The starting design was an 87-residue minibinder that laid its third helix across a DUF6894 domain-containing protein from Microvirga.

Target sequence: MPRYFFHTFNGSAHPDTEGTELPGLEEAREEAVQTAGEIIRGQSKKSWKGCDWHMEVTDAAGRALFRLRFSLEELSGATS

Starting binder: DKEEEEYVIKNKKGNILFALVLSPDEENIYEKAKKFIEKILEKAGIDKRRFKRQLEKLKELYERGKKIEFIRIFSRIIRILRVLIQQ

Structure prediction before any mutation:
Amino acid sequence: MPRYFFHTFNGSAHPDTEGTELPGLEEAREEAVQTAGEIIRGQSKKSWKGCDWHMEVTDAAGRALFRLRFSLEELSGATS
Amino acid sequence: DKEEEEYVIKNKKGNILFALVLSPDEENIYEKAKKFIEKILEKAGIDKRRFKRQLEKLKELYERGKKIEFIRIFSRIIRILRVLIQQ
Repeated sequence: MPRYFFHTFNGSAHPDTEGTELPGLEEAREEAVQTAGEIIRGQSKKSWKGCDWHMEVTDAAGRALFRLRFSLEELSGATS
Repeated sequence: DKEEEEYVIKNKKGNILFALVLSPDEENIYEKAKKFIEKILEKAGIDKRRFKRQLEKLKELYERGKKIEFIRIFSRIIRILRVLIQQ
């Protein structure tokens, strides 16, 4: 089975050096969504202002396959 | 041996905090997986209820003999925990 690497970035890079064997890209996308969802949910005690979090998934050759991005943007009129 | 999976969680300095070796064919694989997850949650101060559904899924997959799916779900849980601990 192909091995996929789920690298996370939240101000600094947190490379995935272990990887996970999955049948294919569809499963890798599902794993990325599930992983990102739980990580983001766990940030409840942290400031969300200016949050720019993303995940990049690579294959074993290091080729970038896709990215997930989560961000919070302050809009005009929300601050004094 | 060739089907053994190693699971390692390190601190920010690179020191190993938790390690486990699993084989899909182990007869007590669920209890080993559950104990490992619960140890990490306790040490990290993470509420066990966040992973209740995932632990129930692991038990179901174990009881149904779904070994490949078991390892996939366990690997997902460990991946999530690794990130939560390092943040």

Nothing was assayed; all structures and effects on binding are a model's predictions.

From helix 3, R76 and R79 formed salt bridges with the target's E31, and R79 also lay against target F6 and hydrogen-bonded to T20 and T35. Binder I80 and V83 covered the target helix at T35, E38 and I39, while R72, R82 and Q87 reached target L22, E18 and Q43, respectively. From helix 2, R50 paired with target E38.

The first mutant carried R79M+Q87E, and the predicted outcome was a decline in binding. It could not be placed reliably on the target. Methionine cannot replace R79's salt bridge and hydrogen bonds, and E87 added negative charge facing an acidic target, so either mutation could have been responsible.

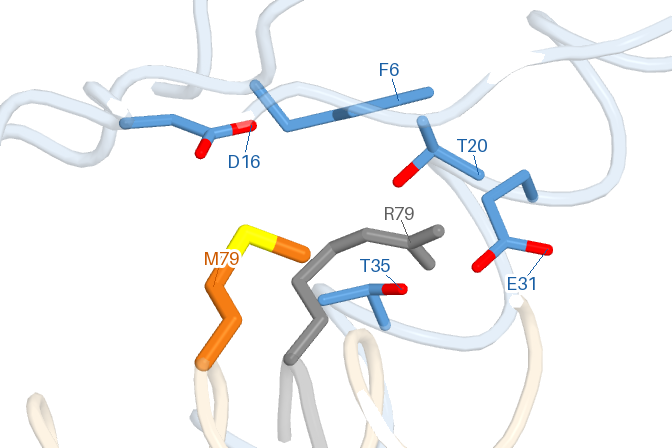
R79M with target F6, D16, T20, E31 and T35, showing the old side chain in gray, the new in orange and target residues in blue. In every panel, a dashed line is a polar contact in that particular model; some don't hold up in repeat predictions, and the text doesn't count them.

With E6L, the modelled complex appeared about as stable as that of the parent sequence, still the starting design. Glutamate and leucine at this strand position both only grazed target E18, and the mutation was not kept.

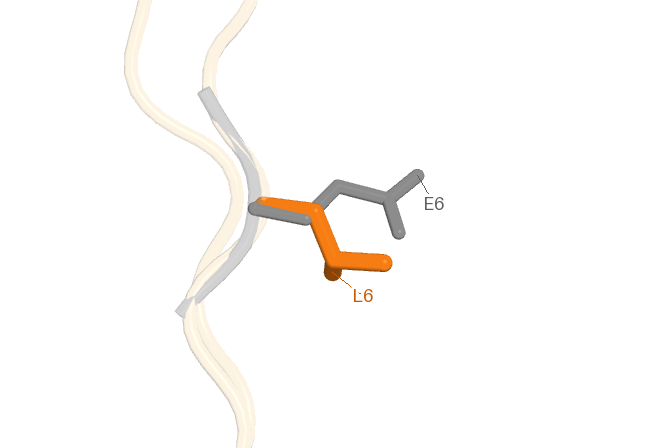
E6L, with the old binder laid onto the new pose and no target residue close enough to draw.

When R50A+R76N was applied, predicted binding fell sharply, leaving no dependable pose. The arginines had paired with target E38 and E31, and two short, neutral replacements presumably left both acids without those partners.

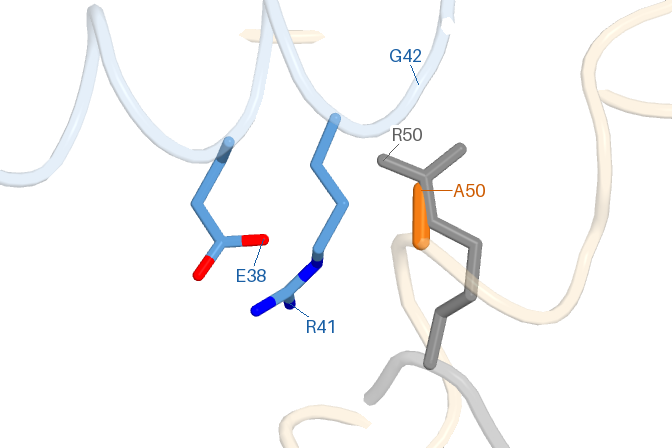
R50A with target E38, R41 and G42.

The R64K+I68K mutant was predicted to bind about as strongly as the parent sequence. Neither position had made steady contact before, and afterwards K68 merely brushed target M1.

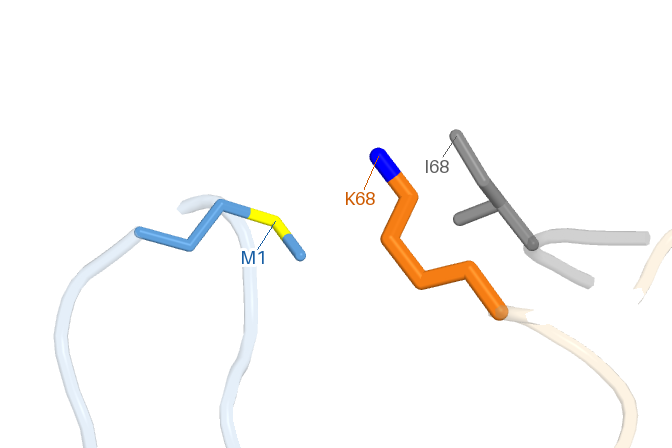
I68K with target M1.

The binder was next given R76L+R82Y, and the computed result was a large decline. No convincing arrangement emerged. Leucine could not preserve R76's salt bridge to target E31, and tyrosine removed a positive charge beside target E18; both plausibly weakened the charge match.

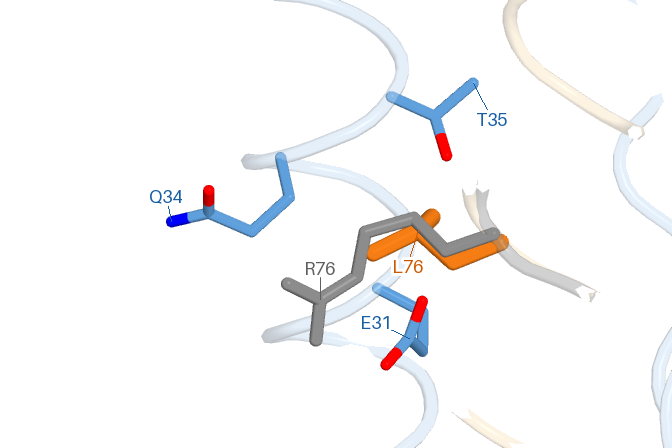
R76L laid onto the earlier design's pose, with target E31, Q34 and T35.

Carrying R76K+L84R, the complex appeared far less stable in the model, and its geometry was uncertain. Lysine keeps the charge but lacks arginine's reach and flat guanidinium group, which may matter at target E31 and Q34. Equally, L84R put a long, charged side chain where leucine had skimmed target E38, I39 and G42.

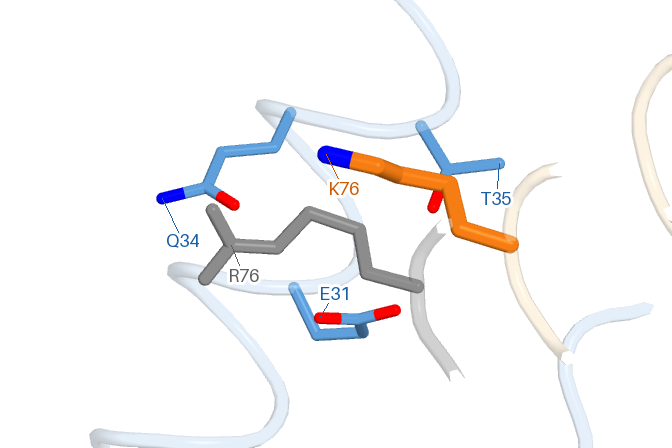
R76K with target E31, Q34 and T35.

With Q54E+R72F applied, expected binding dropped steeply, and the binder found no clear seat. Q54 had been near target E38, so glutamate there may have been repelled. R72 had rested on target L22, where a rigid, uncharged ring may have fitted poorly.

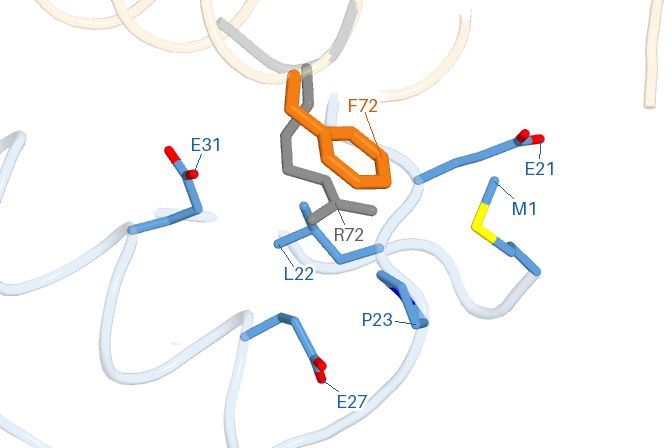
R72F laid onto the earlier design's pose, with target residues including E21, L22, E27 and E31.

The E6L+L61F mutant was predicted to bind more strongly, and it became the parent sequence. Neither new residue touched the target steadily, although binder R72 gained contact with target E31. Since E6L alone had been neutral, L61F probably mattered, by itself or together with L6. It may have adjusted the binder's own packing, but direct contacts do not explain the gain.

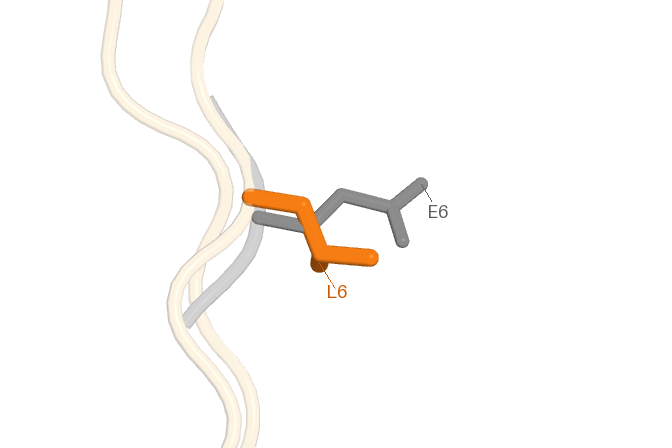
E6L, with no target residue near enough to draw.

Introducing R76Y+I80M brought a large decline in predicted binding, with no trustworthy pose. Tyrosine gave up the salt bridge to target E31, and the longer methionine may have sat badly where isoleucine had met target T35 and E38.

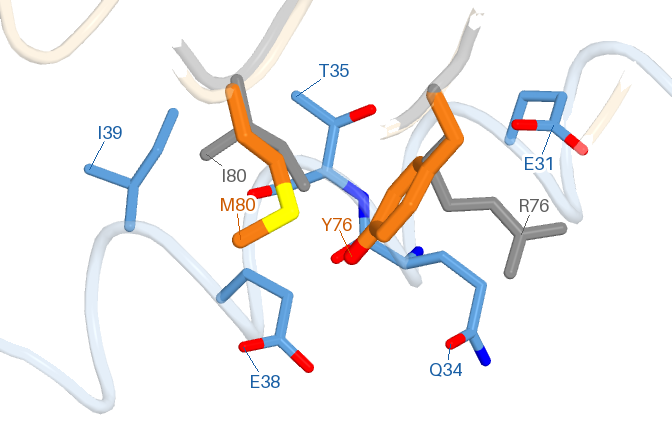
R76Y+I80M laid onto the earlier design's pose, with target E31, Q34, T35, E38 and I39.

With R50K+R79F, the computed complex looked far less stable than that of the parent sequence. Its placement was unresolved. Phenylalanine might suit target F6, but cannot supply R79's polar bonds to target T20, E31 and T35. That seemed the likelier cause, although lysine could also have disturbed R50's hydrogen bond to the backbone of target E38.

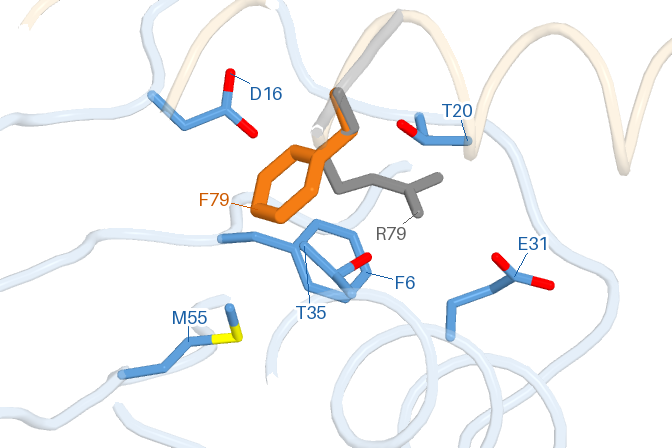
R79F laid onto the earlier design's pose, with target residues including F6, T20, E31 and T35.

When Q86M was applied, predicted binding stayed flat. Methionine settled against target H14, which glutamine had only grazed, but this extra contact near the helix end apparently added little, and it was not retained.

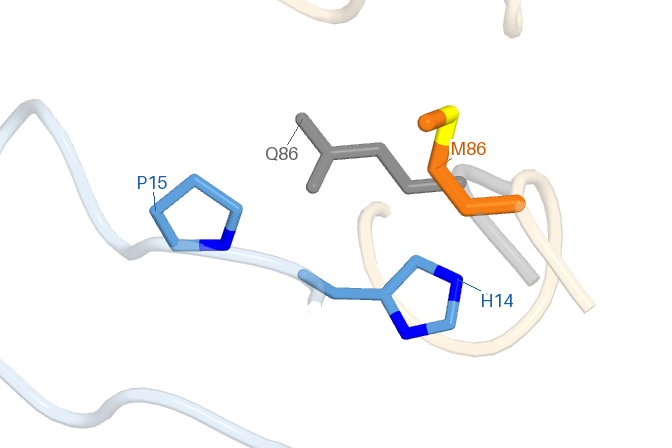
Q86M with target H14 and P15.

The L84V mutant was expected to bind less strongly than the parent sequence. Leucine's light touch on target I39 disappeared, and binder R72 lost contact with target E31, although R79 gained a salt bridge to target D16. Valine is shorter and less favorable in a helix, either of which could explain the loss.

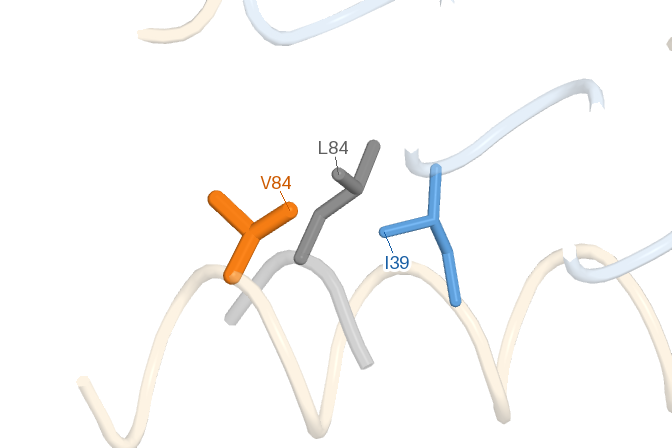
L84V with target I39.

The mutations R50L+R53E produced essentially no change in computed binding. L50 kept the backbone hydrogen bond to target R41 and lay against G42, while E53 came near the like-charged target E38. Helix 3 gained some contacts and lost others. Arginine thus seemed dispensable at binder position 50, shifting suspicion in the earlier pairs toward R76N and R79F.

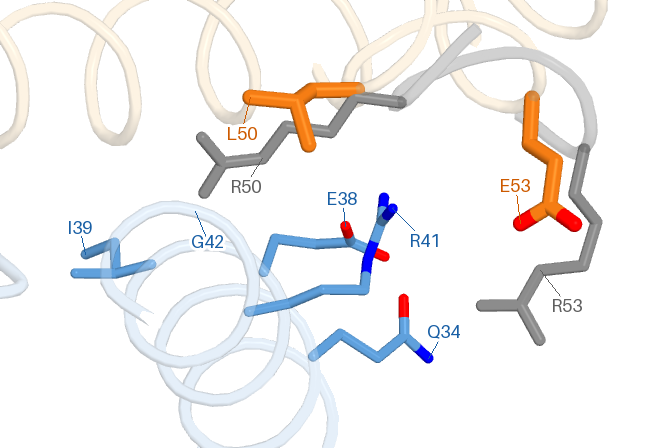
R50L+R53E with target Q34, E38, I39, R41 and G42.

Carrying R79Q+R82K, the modelled complex appeared far less stable and had no well-defined pose. Glutamine can hydrogen-bond, but is uncharged and probably too short to link target T20, E31 and T35. Lysine retained the charge near target E18, though its share of the loss was not isolated.

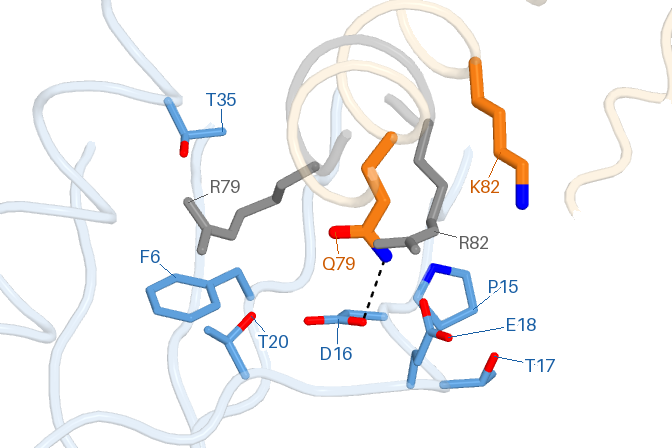
R79Q+R82K with target residues including F6, D16, E18, T20 and T35.

With S75K applied, predicted binding went up, and this mutant became the parent sequence. Serine had scarcely reached target T20; lysine lay along it and hydrogen-bonded to the backbone of target G19, apparently outweighing the nearby positive charge of target R3. Binder R79 gained a salt bridge to target D16 and V83 met target H14, while R72, I80 and R82 lost some packing.

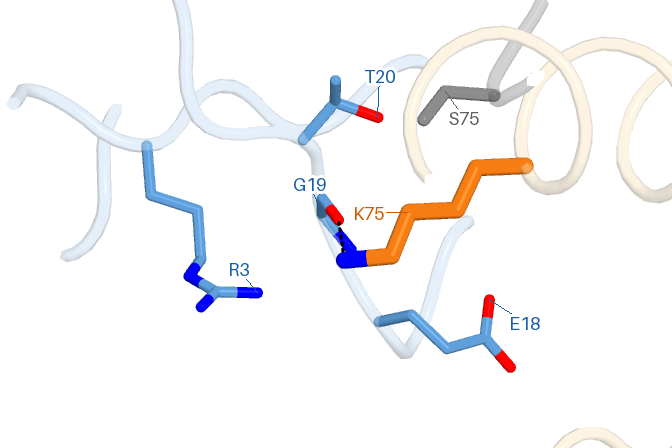
S75K with target R3, E18, G19 and T20.

The I68R+I80V mutant was predicted to bind more strongly than the parent sequence, and both mutations were carried forward. R68 rested against target M1, where isoleucine had made no steady contact. V80 preserved the contacts with target E38 and I39, and binder R72 gained a salt bridge to target E31. Longer reach at 68, reduced bulk at 80, or both may have helped.

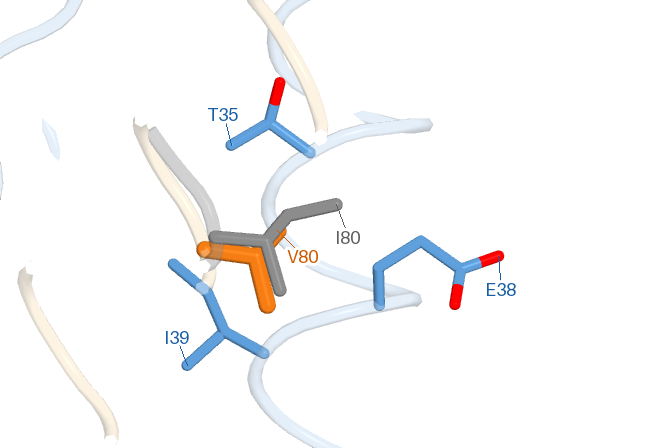
I80V with target T35, E38 and I39.

Introducing A19S+R53E left computed binding about the same, and the parent sequence stood. Binder position 19 made no steady contact either way, and E53 gained only a glancing one with target R41.

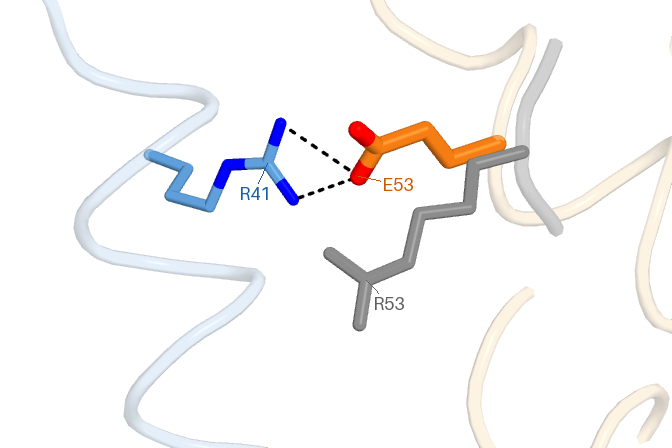
R53E with target R41.

The best design was therefore E6L+L61F+I68R+S75K+I80V, predicted to bind far better than the start through a confidently modelled interface.

Final binder: DKEEELYVIKNKKGNILFALVLSPDEENIYEKAKKFIEKILEKAGIDKRRFKRQLEKLKEFYERGKKREFIRIFKRIIRVLRVLIQQ

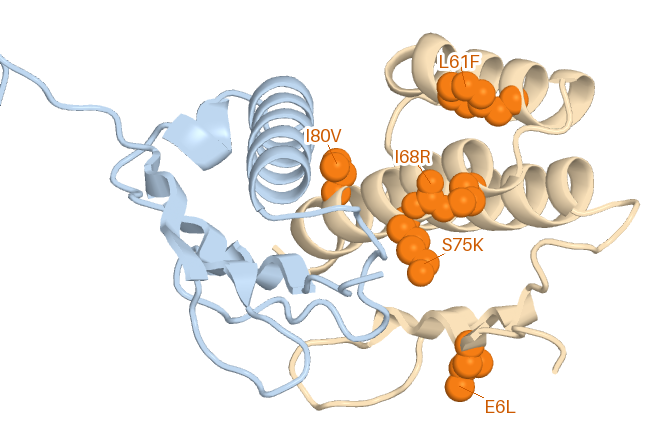
The whole final complex, with the target pale blue, the binder pale orange and side chains that differ from the start as orange spheres.

Against this target, the predictions favor a helix that presents long, positive side chains to E31 and the loop from D16 to T20. Arginines at binder positions 76 and 79 appear central: both paired with target E31, and R79 also engaged F6, D16, T20 and T35. Every mutant replacing either fared worse, although each carried a second mutation. Around them, the favored binder has K75 reaching target G19 and T20, R72 at L22 and E31, R82 at E18, and R68 at M1.

Beside this charged center, the predictions favor aliphatic residues: binder V80 against target E38 and I39, V83 against T8, H14 and I39, and leucine rather than valine at 84, beside target G42. F61 with L6 is worth keeping despite making no steady contact, while positions 50 and 86 tolerate some change. The things to avoid are replacing the central arginines, shortening L84 and, less certainly, combining an acid at binder position 54 with an aromatic ring at 72.